Reshaping a minibinder for a cyclophilin-like protein

The target is a cyclophilin-like domain-containing protein from Methanobrevibacter.

Target sequence: MKVNDDVFDVELENNSATQELLKALEKSNVTVNATDYGNFEKVGDLGFSLPTNDENFNTSPGDIVLYQGNQISLFYDSHSWSYTKIGKIQNADSNQLKDILGTGDVVLELSLK

Starting binder: MSEEVRELIEGAEAAIREAQERGKTNPAAKALAQELYEHYEAVRSAVLKGELTEEQTKQGYRRIIDGYEYWKKNN

A model of the two together, with the target as the first chain:
């Protein structure tokens, strides 16, 4: 995943949503224009729908989730709500994520690399 | 987005969660939970589209919290 100009590795969850997301990424990268919500996440429209596997989930910085099948969120703080887990950023700590994400809208780019 | 807005988001979500939990054994609470969830999503959608001022955002979430508190006093 690329956040503006910064590239991060993502460990994907294994579920129906991530399997369909992988198929979409084989065709092209997915770009999400994300805005801040609640000072704990950046969220944007995926541009298409994925199957959901919603569960009550306590997020931590680096968590990536699907909301209502059509929204992708990247968390930089803790939050509890119902989401489908997509994955987790592997190569950034909470302070780095808050610095990168806490300054306004971001562009998320999902790719198979 | 201000810390006050975050607190109100979290308060509205907590009210919905509590209503959902009560709704496992109480049909009126289940109906309330669905209504509160629909209001939450309408406010959230408007926030993400940039359609609300900060005060309108606070009021939107506060109405959800207050609606649940009112229901509790009458049930």
């Amino acid at each position: 995943m690329k956040v503006n100009d910064d590239v991060f590795d993502v460990e994907l969850e294994n579920n129906s949503a991530t399997q369909e997301l992988l198929k979409a990424l084989e065709k092209s990268n997915v770009t999400v224009n994300a805005t801040d919500y609640g000072n704990f996440e950046k969220v944007g429209d995926l541009g298409f729908s994925l199957p959901t596997n919603d569960e009550n989930f306590n997020t931590s910085p680096g968590d990536i989730v699907l909301y209502q099948g059509n929204q992708i969120s990247l968390f930089y703080d803790s939050h509890s709500w119902s989401y489908t887990k997509i994955g987790k950023i592997q190569n950034a700590d909470s302070n780095q994520l808050k610095d990168i994400l806490g300054t306004g809208d971001v562009v998320l780019e999902l790719s198979l690399k | 987005m201000s810390e006050e807005v975050r607190e109100l988001i979290e308060g509205a979500e907590a009210a919905i969660r509590e209503a959902q939990e009560r709704g496992k054994t109480n049909p009126a609470a289940k109906a309330l939970a669905q209504e509160l969830y629909e209001h939450y999503e309408a406010v959230r959608s408007a926030v993400l589209k940039g359609e609300l001022t900060e005060e309108q955002t606070k009021q939107g979430y506060r109405r959800i919290i207050d609606g649940y508190e009112y229901w509790k006093k009458n049930n």

All structures and effects on binding here are computational predictions, not measurements.

Q: Aspartate in place of the binder's Glu10, valine in place of Glu41 and methionine in place of Arg44: keep or toss, binding-wise?

A: Toss; predicted binding worsens sharply, with no reliable pose. Glu10 only grazes the target, but on helix 2, Glu41 hydrogen-bonds to target Tyr67 and Gln68, and Arg44 to target Gln71. Greasy side chains cannot make those bonds, a likely cause.

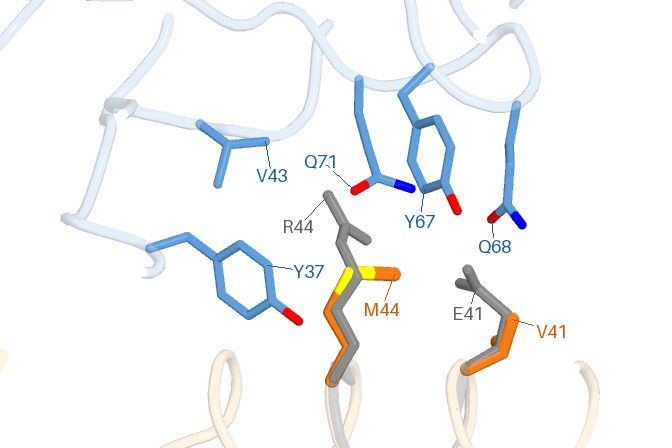
Met44 and Val41 overlaid on the earlier pose near target Tyr67, Gln68 and Gln71, with old side chains gray, new ones orange and target residues blue. In every panel, a dashed line is a polar contact in that particular model; the text follows the consensus of the predictions, so the two can differ.

Q: Are asparagine in place of Glu41 and arginine in place of Lys49 likely to make the binder stickier?

A: Yes, likely stickier, and this mutant becomes the baseline. Asn41 still hydrogen-bonds to target Tyr67, though the binder's bonds to target Gln68 disappear. Neither residue at 49 makes steady contact, so the contacts leave the gain unexplained.

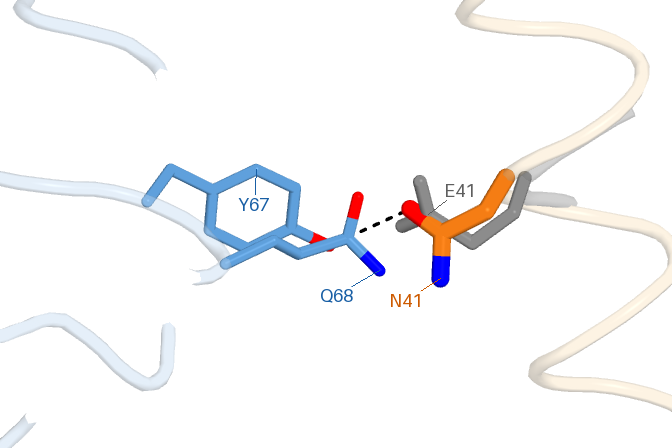
Asparagine in place of Glu41, beside target Tyr67 and Gln68.

Q: Which direction does affinity move with phenylalanine in place of both Leu48 and Tyr61, and alanine in place of Gly67?

A: Upward, by prediction, and all three carry forward. On helix 2, Leu48 touches target Tyr37 and Val43; the broader Phe48 covers target Val43, Gly44, Asp45 and Gln71, and its backbone hydrogen-bonds to target Thr35. On helix 3, Phe61 trades a hydrogen bond to target Tyr37 for packing, while Ala67 makes no steady contact. Binder Arg44 gains a salt bridge to target Glu41. The credit cannot be divided.

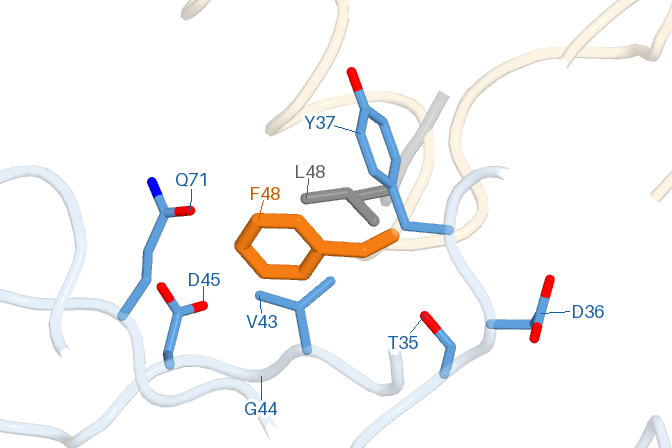
Phenylalanine in place of Leu48, with target Thr35, Val43, Gly44, Asp45 and Gln71.

Q: Aspartate in place of the binder's Tyr37, glutamate in place of Asn41 and lysine in place of Arg49: keep or toss?

A: Toss; modelled binding is far worse. Binder Tyr37, on helix 2, packs against target Trp81 and hydrogen-bonds to target Gln68; short aspartate hardly reaches Trp81. Lysine drops the salt bridge Arg49 now makes with target Asp45. Binder Glu41 adds a bond to Gln68, apparently too little compensation.

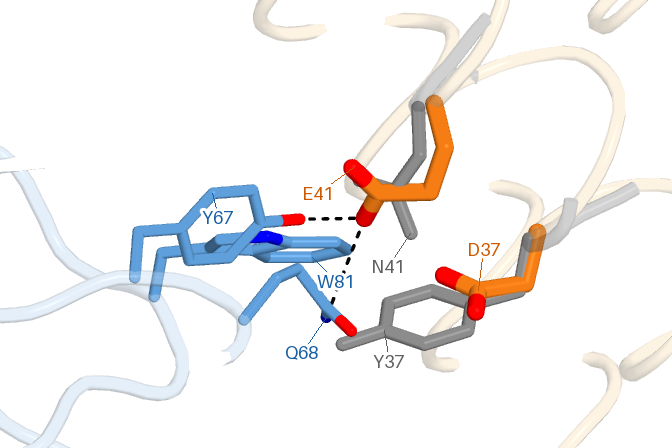
Glu41 and Asp37 of the binder, near target Tyr67, Gln68 and Trp81.

Q: Is serine in place of Met1 likely to make the binder stickier?

A: Yes, likely stickier, giving a new baseline. At the chain's tip, Met1 touches target Tyr37, Gly38 and Asn39. Ser1 makes no steady contact, but neighboring Ser2 gains a hydrogen bond to Asn39. Perhaps the smaller residue lets the helix's start settle better.

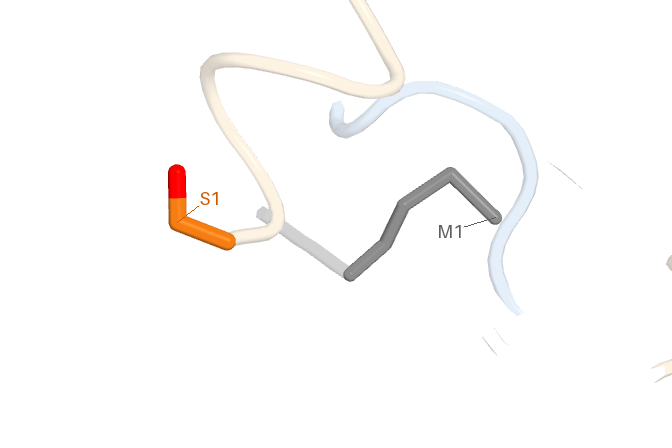
Serine in place of Met1, with the old binder overlaid on the new pose and no target residue near enough to draw.

Q: Where does affinity move with aspartate in place of the binder's Tyr37, glutamate in place of Ser45 and lysine in place of Arg49?

A: Downward, as computed, so the baseline stays. Position 45, on helix 2, merely loses a brush with target Gln71. The weakened contacts with target Trp81 and Asp45, and the missing bond to target Gln68, seem likelier causes.

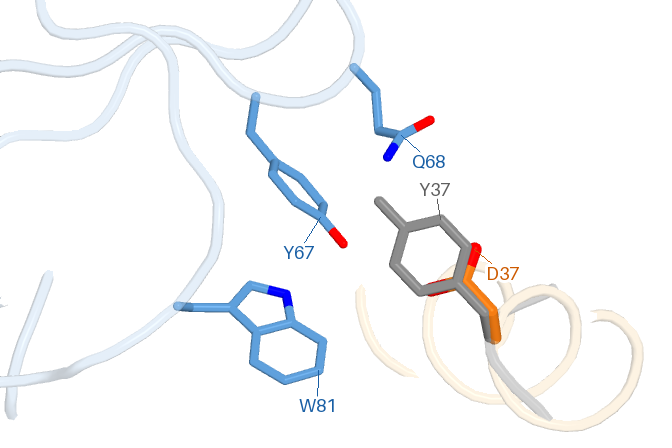
Aspartate in place of binder Tyr37, near target Tyr67, Gln68 and Trp81.

Q: Lysine in place of Tyr40, and glutamine in place of both Asn41 and Arg49: keep or toss?

A: Toss; predicted binding collapses, leaving no dependable pose. Tyr40, on helix 2, hydrogen-bonds to target Tyr37 and packs against target Trp81. Flexible lysine is probably a poor stand-in for that ring, though the other substitutions may also hurt.

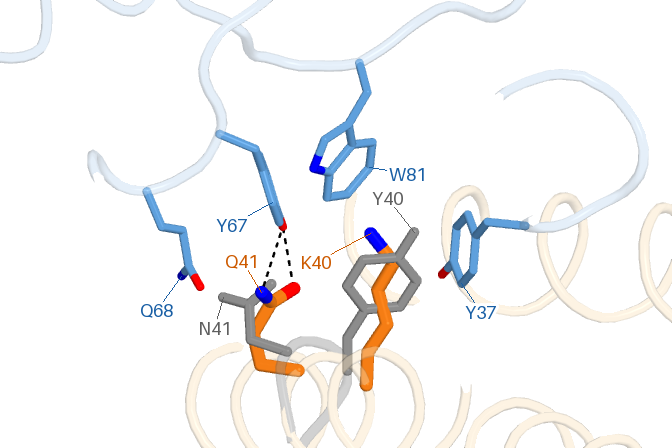
Gln41 and Lys40 of the binder, near target Tyr37, Tyr67, Gln68 and Trp81.

Q: Are proline in place of Arg6 and leucine in place of Phe48 likely to make the binder stickier?

A: No, likely less sticky, so both are dropped. On helix 1, Arg6 salt-bridges to target Asp77 and hydrogen-bonds to the backbone of target Asn39. Proline does neither and tends to disrupt helices. Leu48 retreats to target Tyr37 and Val43.

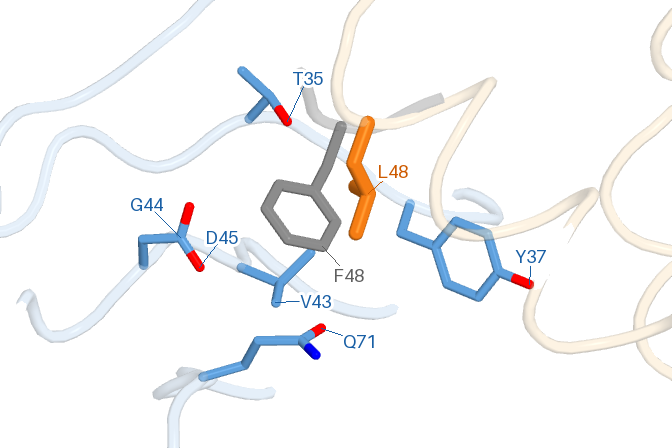
Leucine in place of Phe48, with target Thr35, Tyr37, Val43, Gly44, Asp45 and Gln71.

Q: Which direction does affinity move with phenylalanine in place of Ile9?

A: Steeply downward in the model, which finds no convincing pose. Ile9, on helix 1, nestles against target Tyr37 and Phe40. A rigid ring is presumably too bulky there.

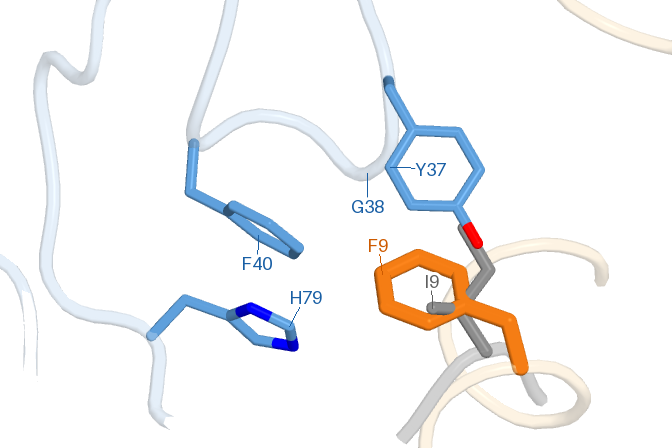
Phenylalanine in place of Ile9, among target Tyr37, Gly38, Phe40 and His79.

Q: Lysine in place of Arg6, glutamine in place of Tyr40 and glutamate in place of Arg49: keep or toss?

A: Toss; expected binding plunges and the pose becomes uncertain. Lysine keeps the charge suited to target Asp77 but offers less hydrogen bonding. Glutamine removes a ring from target Trp81, and glutamate could repel target Asp45. Any might contribute.

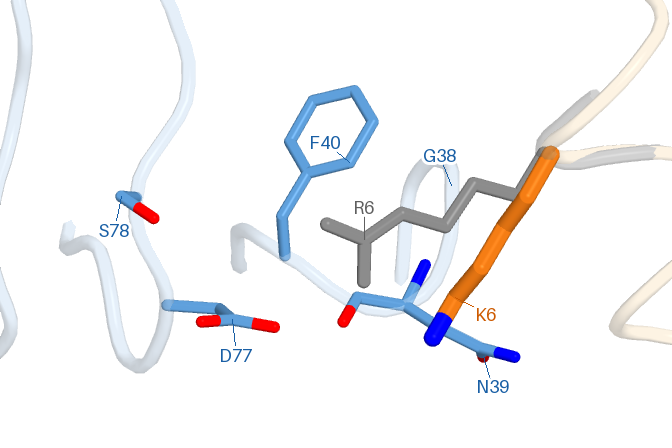
Lysine in place of Arg6, overlaid on the earlier pose near target Asn39, Phe40 and Asp77.

Q: Are arginine in place of Glu13 and alanine in place of Ser45 likely to make the binder stickier?

A: No, likely far less sticky, with no trustworthy pose. Glu13, on helix 1, hydrogen-bonds to target His79 and rests against target Trp81. Longer, oppositely charged arginine is the main suspect, since Ser45 scarcely participates.

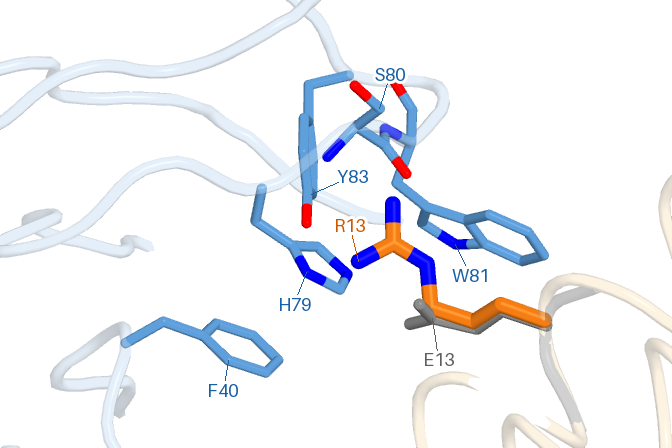
Arginine in place of Glu13, overlaid on the earlier pose near target His79 and Trp81.

Q: Where does affinity move with valine in place of Arg44?

A: Far downward, by prediction, and no firm pose emerges. Arg44 lies along target Tyr37 and Tyr67, while its tip salt-bridges to target Glu41 and hydrogen-bonds to target Gln71 and Ser73. Valine lacks both the reach and the charge, which probably explains the drop.

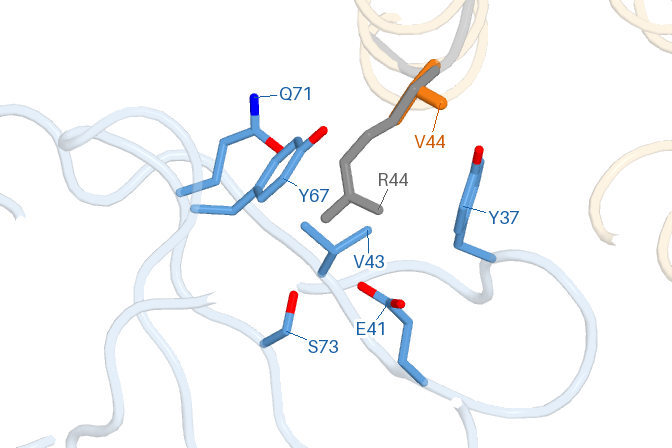
Valine in place of Arg44, overlaid on the earlier pose near target Tyr37, Glu41, Tyr67, Gln71 and Ser73.

Q: Lysine in place of Glu3 and alanine in place of Val47: keep or toss?

A: Either. Predicted binding is about the same, and the baseline stays. Glu3, on helix 1, loses a faint touch with target Asn39, and Val47, on helix 2, its packing against target Tyr37. Both contacts appear dispensable.

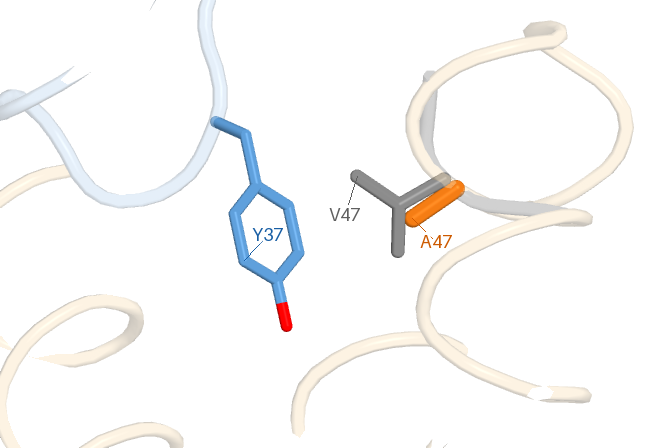
Alanine in place of Val47, beside target Tyr37.

Q: Is leucine in place of Arg49 likely to make the binder stickier?

A: No, likely less sticky, so arginine remains. The salt bridge from helix 2 to target Asp45 shrinks to a glancing contact. With nothing else substituted, this suggests the bridge matters.

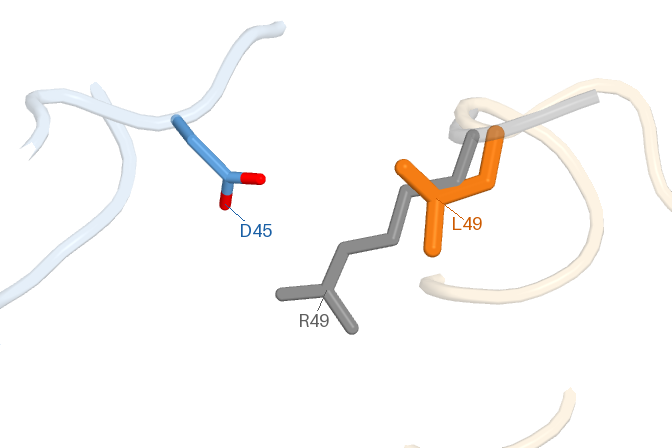
Leucine in place of Arg49, beside target Asp45.

Q: Which direction does affinity move with glutamine in place of both Glu13 and Tyr40, and valine in place of Ile16?

A: Sharply downward, as modelled, without a credible pose. All three original residues, from helices 1 and 2, press against target Trp81. Altering them together may dismantle the cradle around that ring.

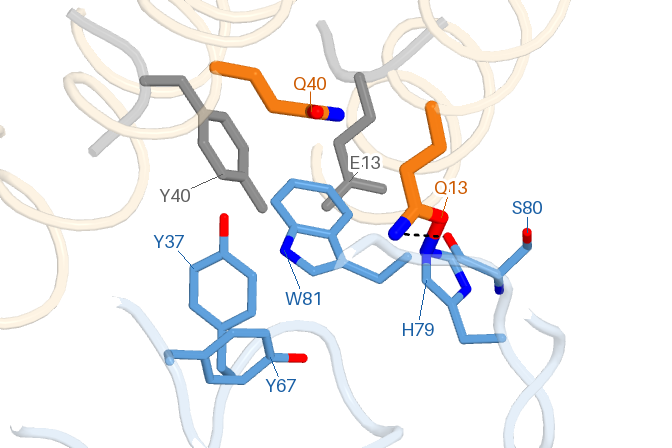
Gln13 and Gln40 of the binder, near target Tyr37, His79 and Trp81.

Q: Histidine in place of Ser45, valine in place of Phe48 and aspartate in place of Arg49: keep or toss?

A: Toss; computed binding worsens. His45 gains a hydrogen bond to target Gln71, but Val48 reaches only target Val43 and Gly44, and Asp49 puts negative charge beside target Asp45. Lost coverage and repulsion plausibly outweigh the new bond.

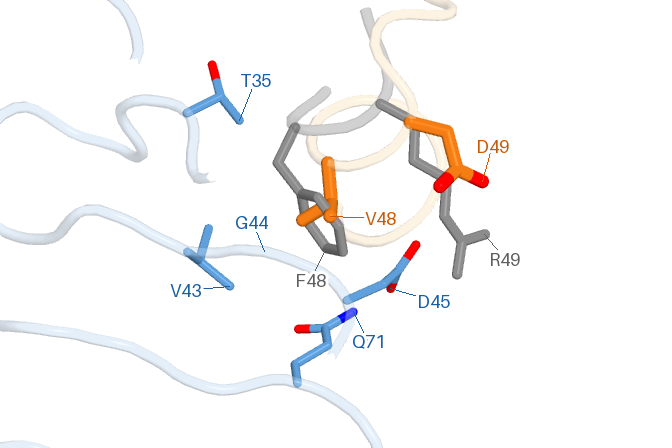
Val48 and Asp49 of the binder, near target Val43, Gly44 and Asp45.

Q: Are leucine in place of both Arg6 and Phe48, and histidine in place of Arg44, likely to make the binder stickier?

A: No, likely much less sticky, with an unreliable pose. The arginines that pair with target Asp77 and Glu41 both go, along with the ring over target Gly44. Their separate costs are unknown.

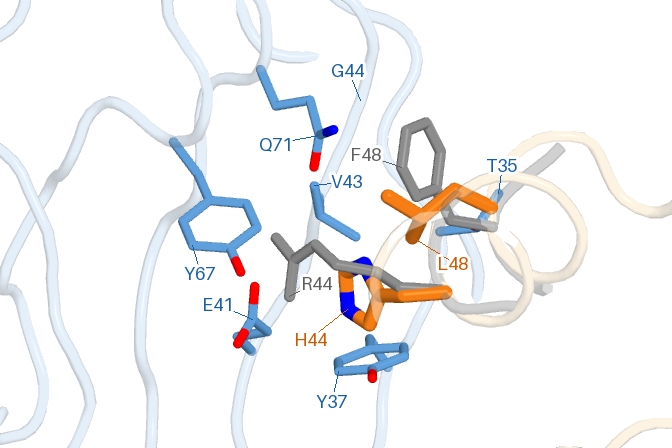
His44 and Leu48 of the binder, overlaid on the earlier pose near target Tyr37, Glu41, Val43 and Gln71.

Q: Where does affinity move with isoleucine in place of Asn41?

A: Downward, by prediction, so asparagine stays. Isoleucine still packs against target Tyr67 and Gln68 but cannot hydrogen-bond to Tyr67. Binder Tyr37 picks up a bond to Tyr67, seemingly without making up the loss.

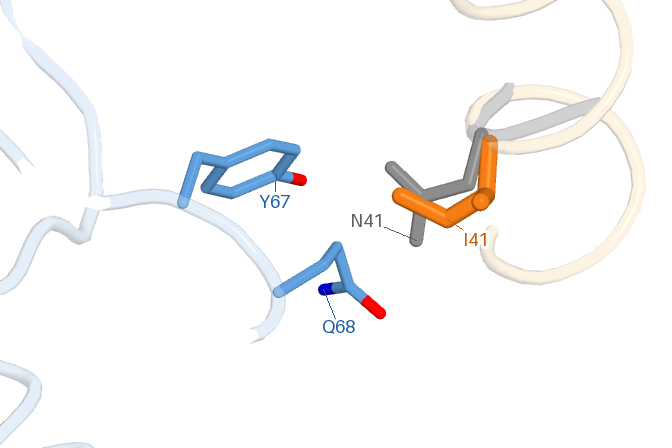
Isoleucine in place of Asn41, beside target Tyr67 and Gln68.

The best design overall carries Ser1, Asn41, Phe48, Arg49, Phe61 and Ala67. It has a confidently modelled interface and is predicted to bind far better than the starting binder.

Final binder: SSEEVRELIEGAEAAIREAQERGKTNPAAKALAQELYEHYNAVRSAVFRGELTEEQTKQGFRRIIDAYEYWKKNN

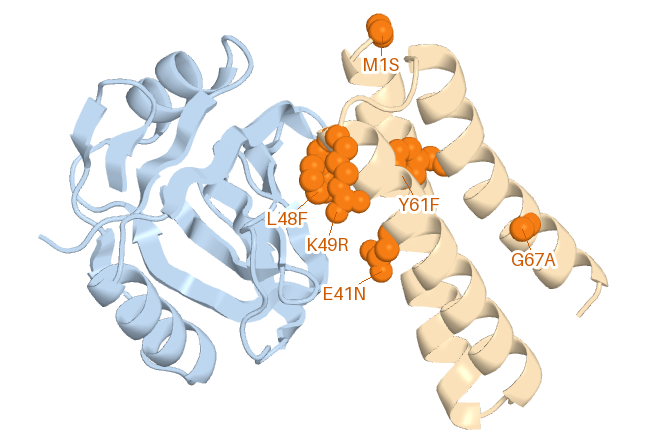
The final complex, with the target pale blue, the binder pale orange and substituted side chains as orange spheres.

What does this target want? The predictions favor arginine at binder position 44, reaching between the target's tyrosines to its Glu41, and at 49, facing its Asp45. They also favor compact isoleucine at 9, asparagine over isoleucine at 41, and serine over methionine at 1.

Combined substitutions suggest, less directly, keeping Arg6 for target Asp77, a broad Phe48 over the target's Val43 to Asp45 strand, and binder Glu13, Ile16, Tyr37 and Tyr40 around target Trp81. Positions 3 and 47 look tolerant. The predictions argue against a bulky ring at 9, greasy residues at 41, 44 or 49, acids facing target Asp45, and stripping the tyrosines away from target Trp81.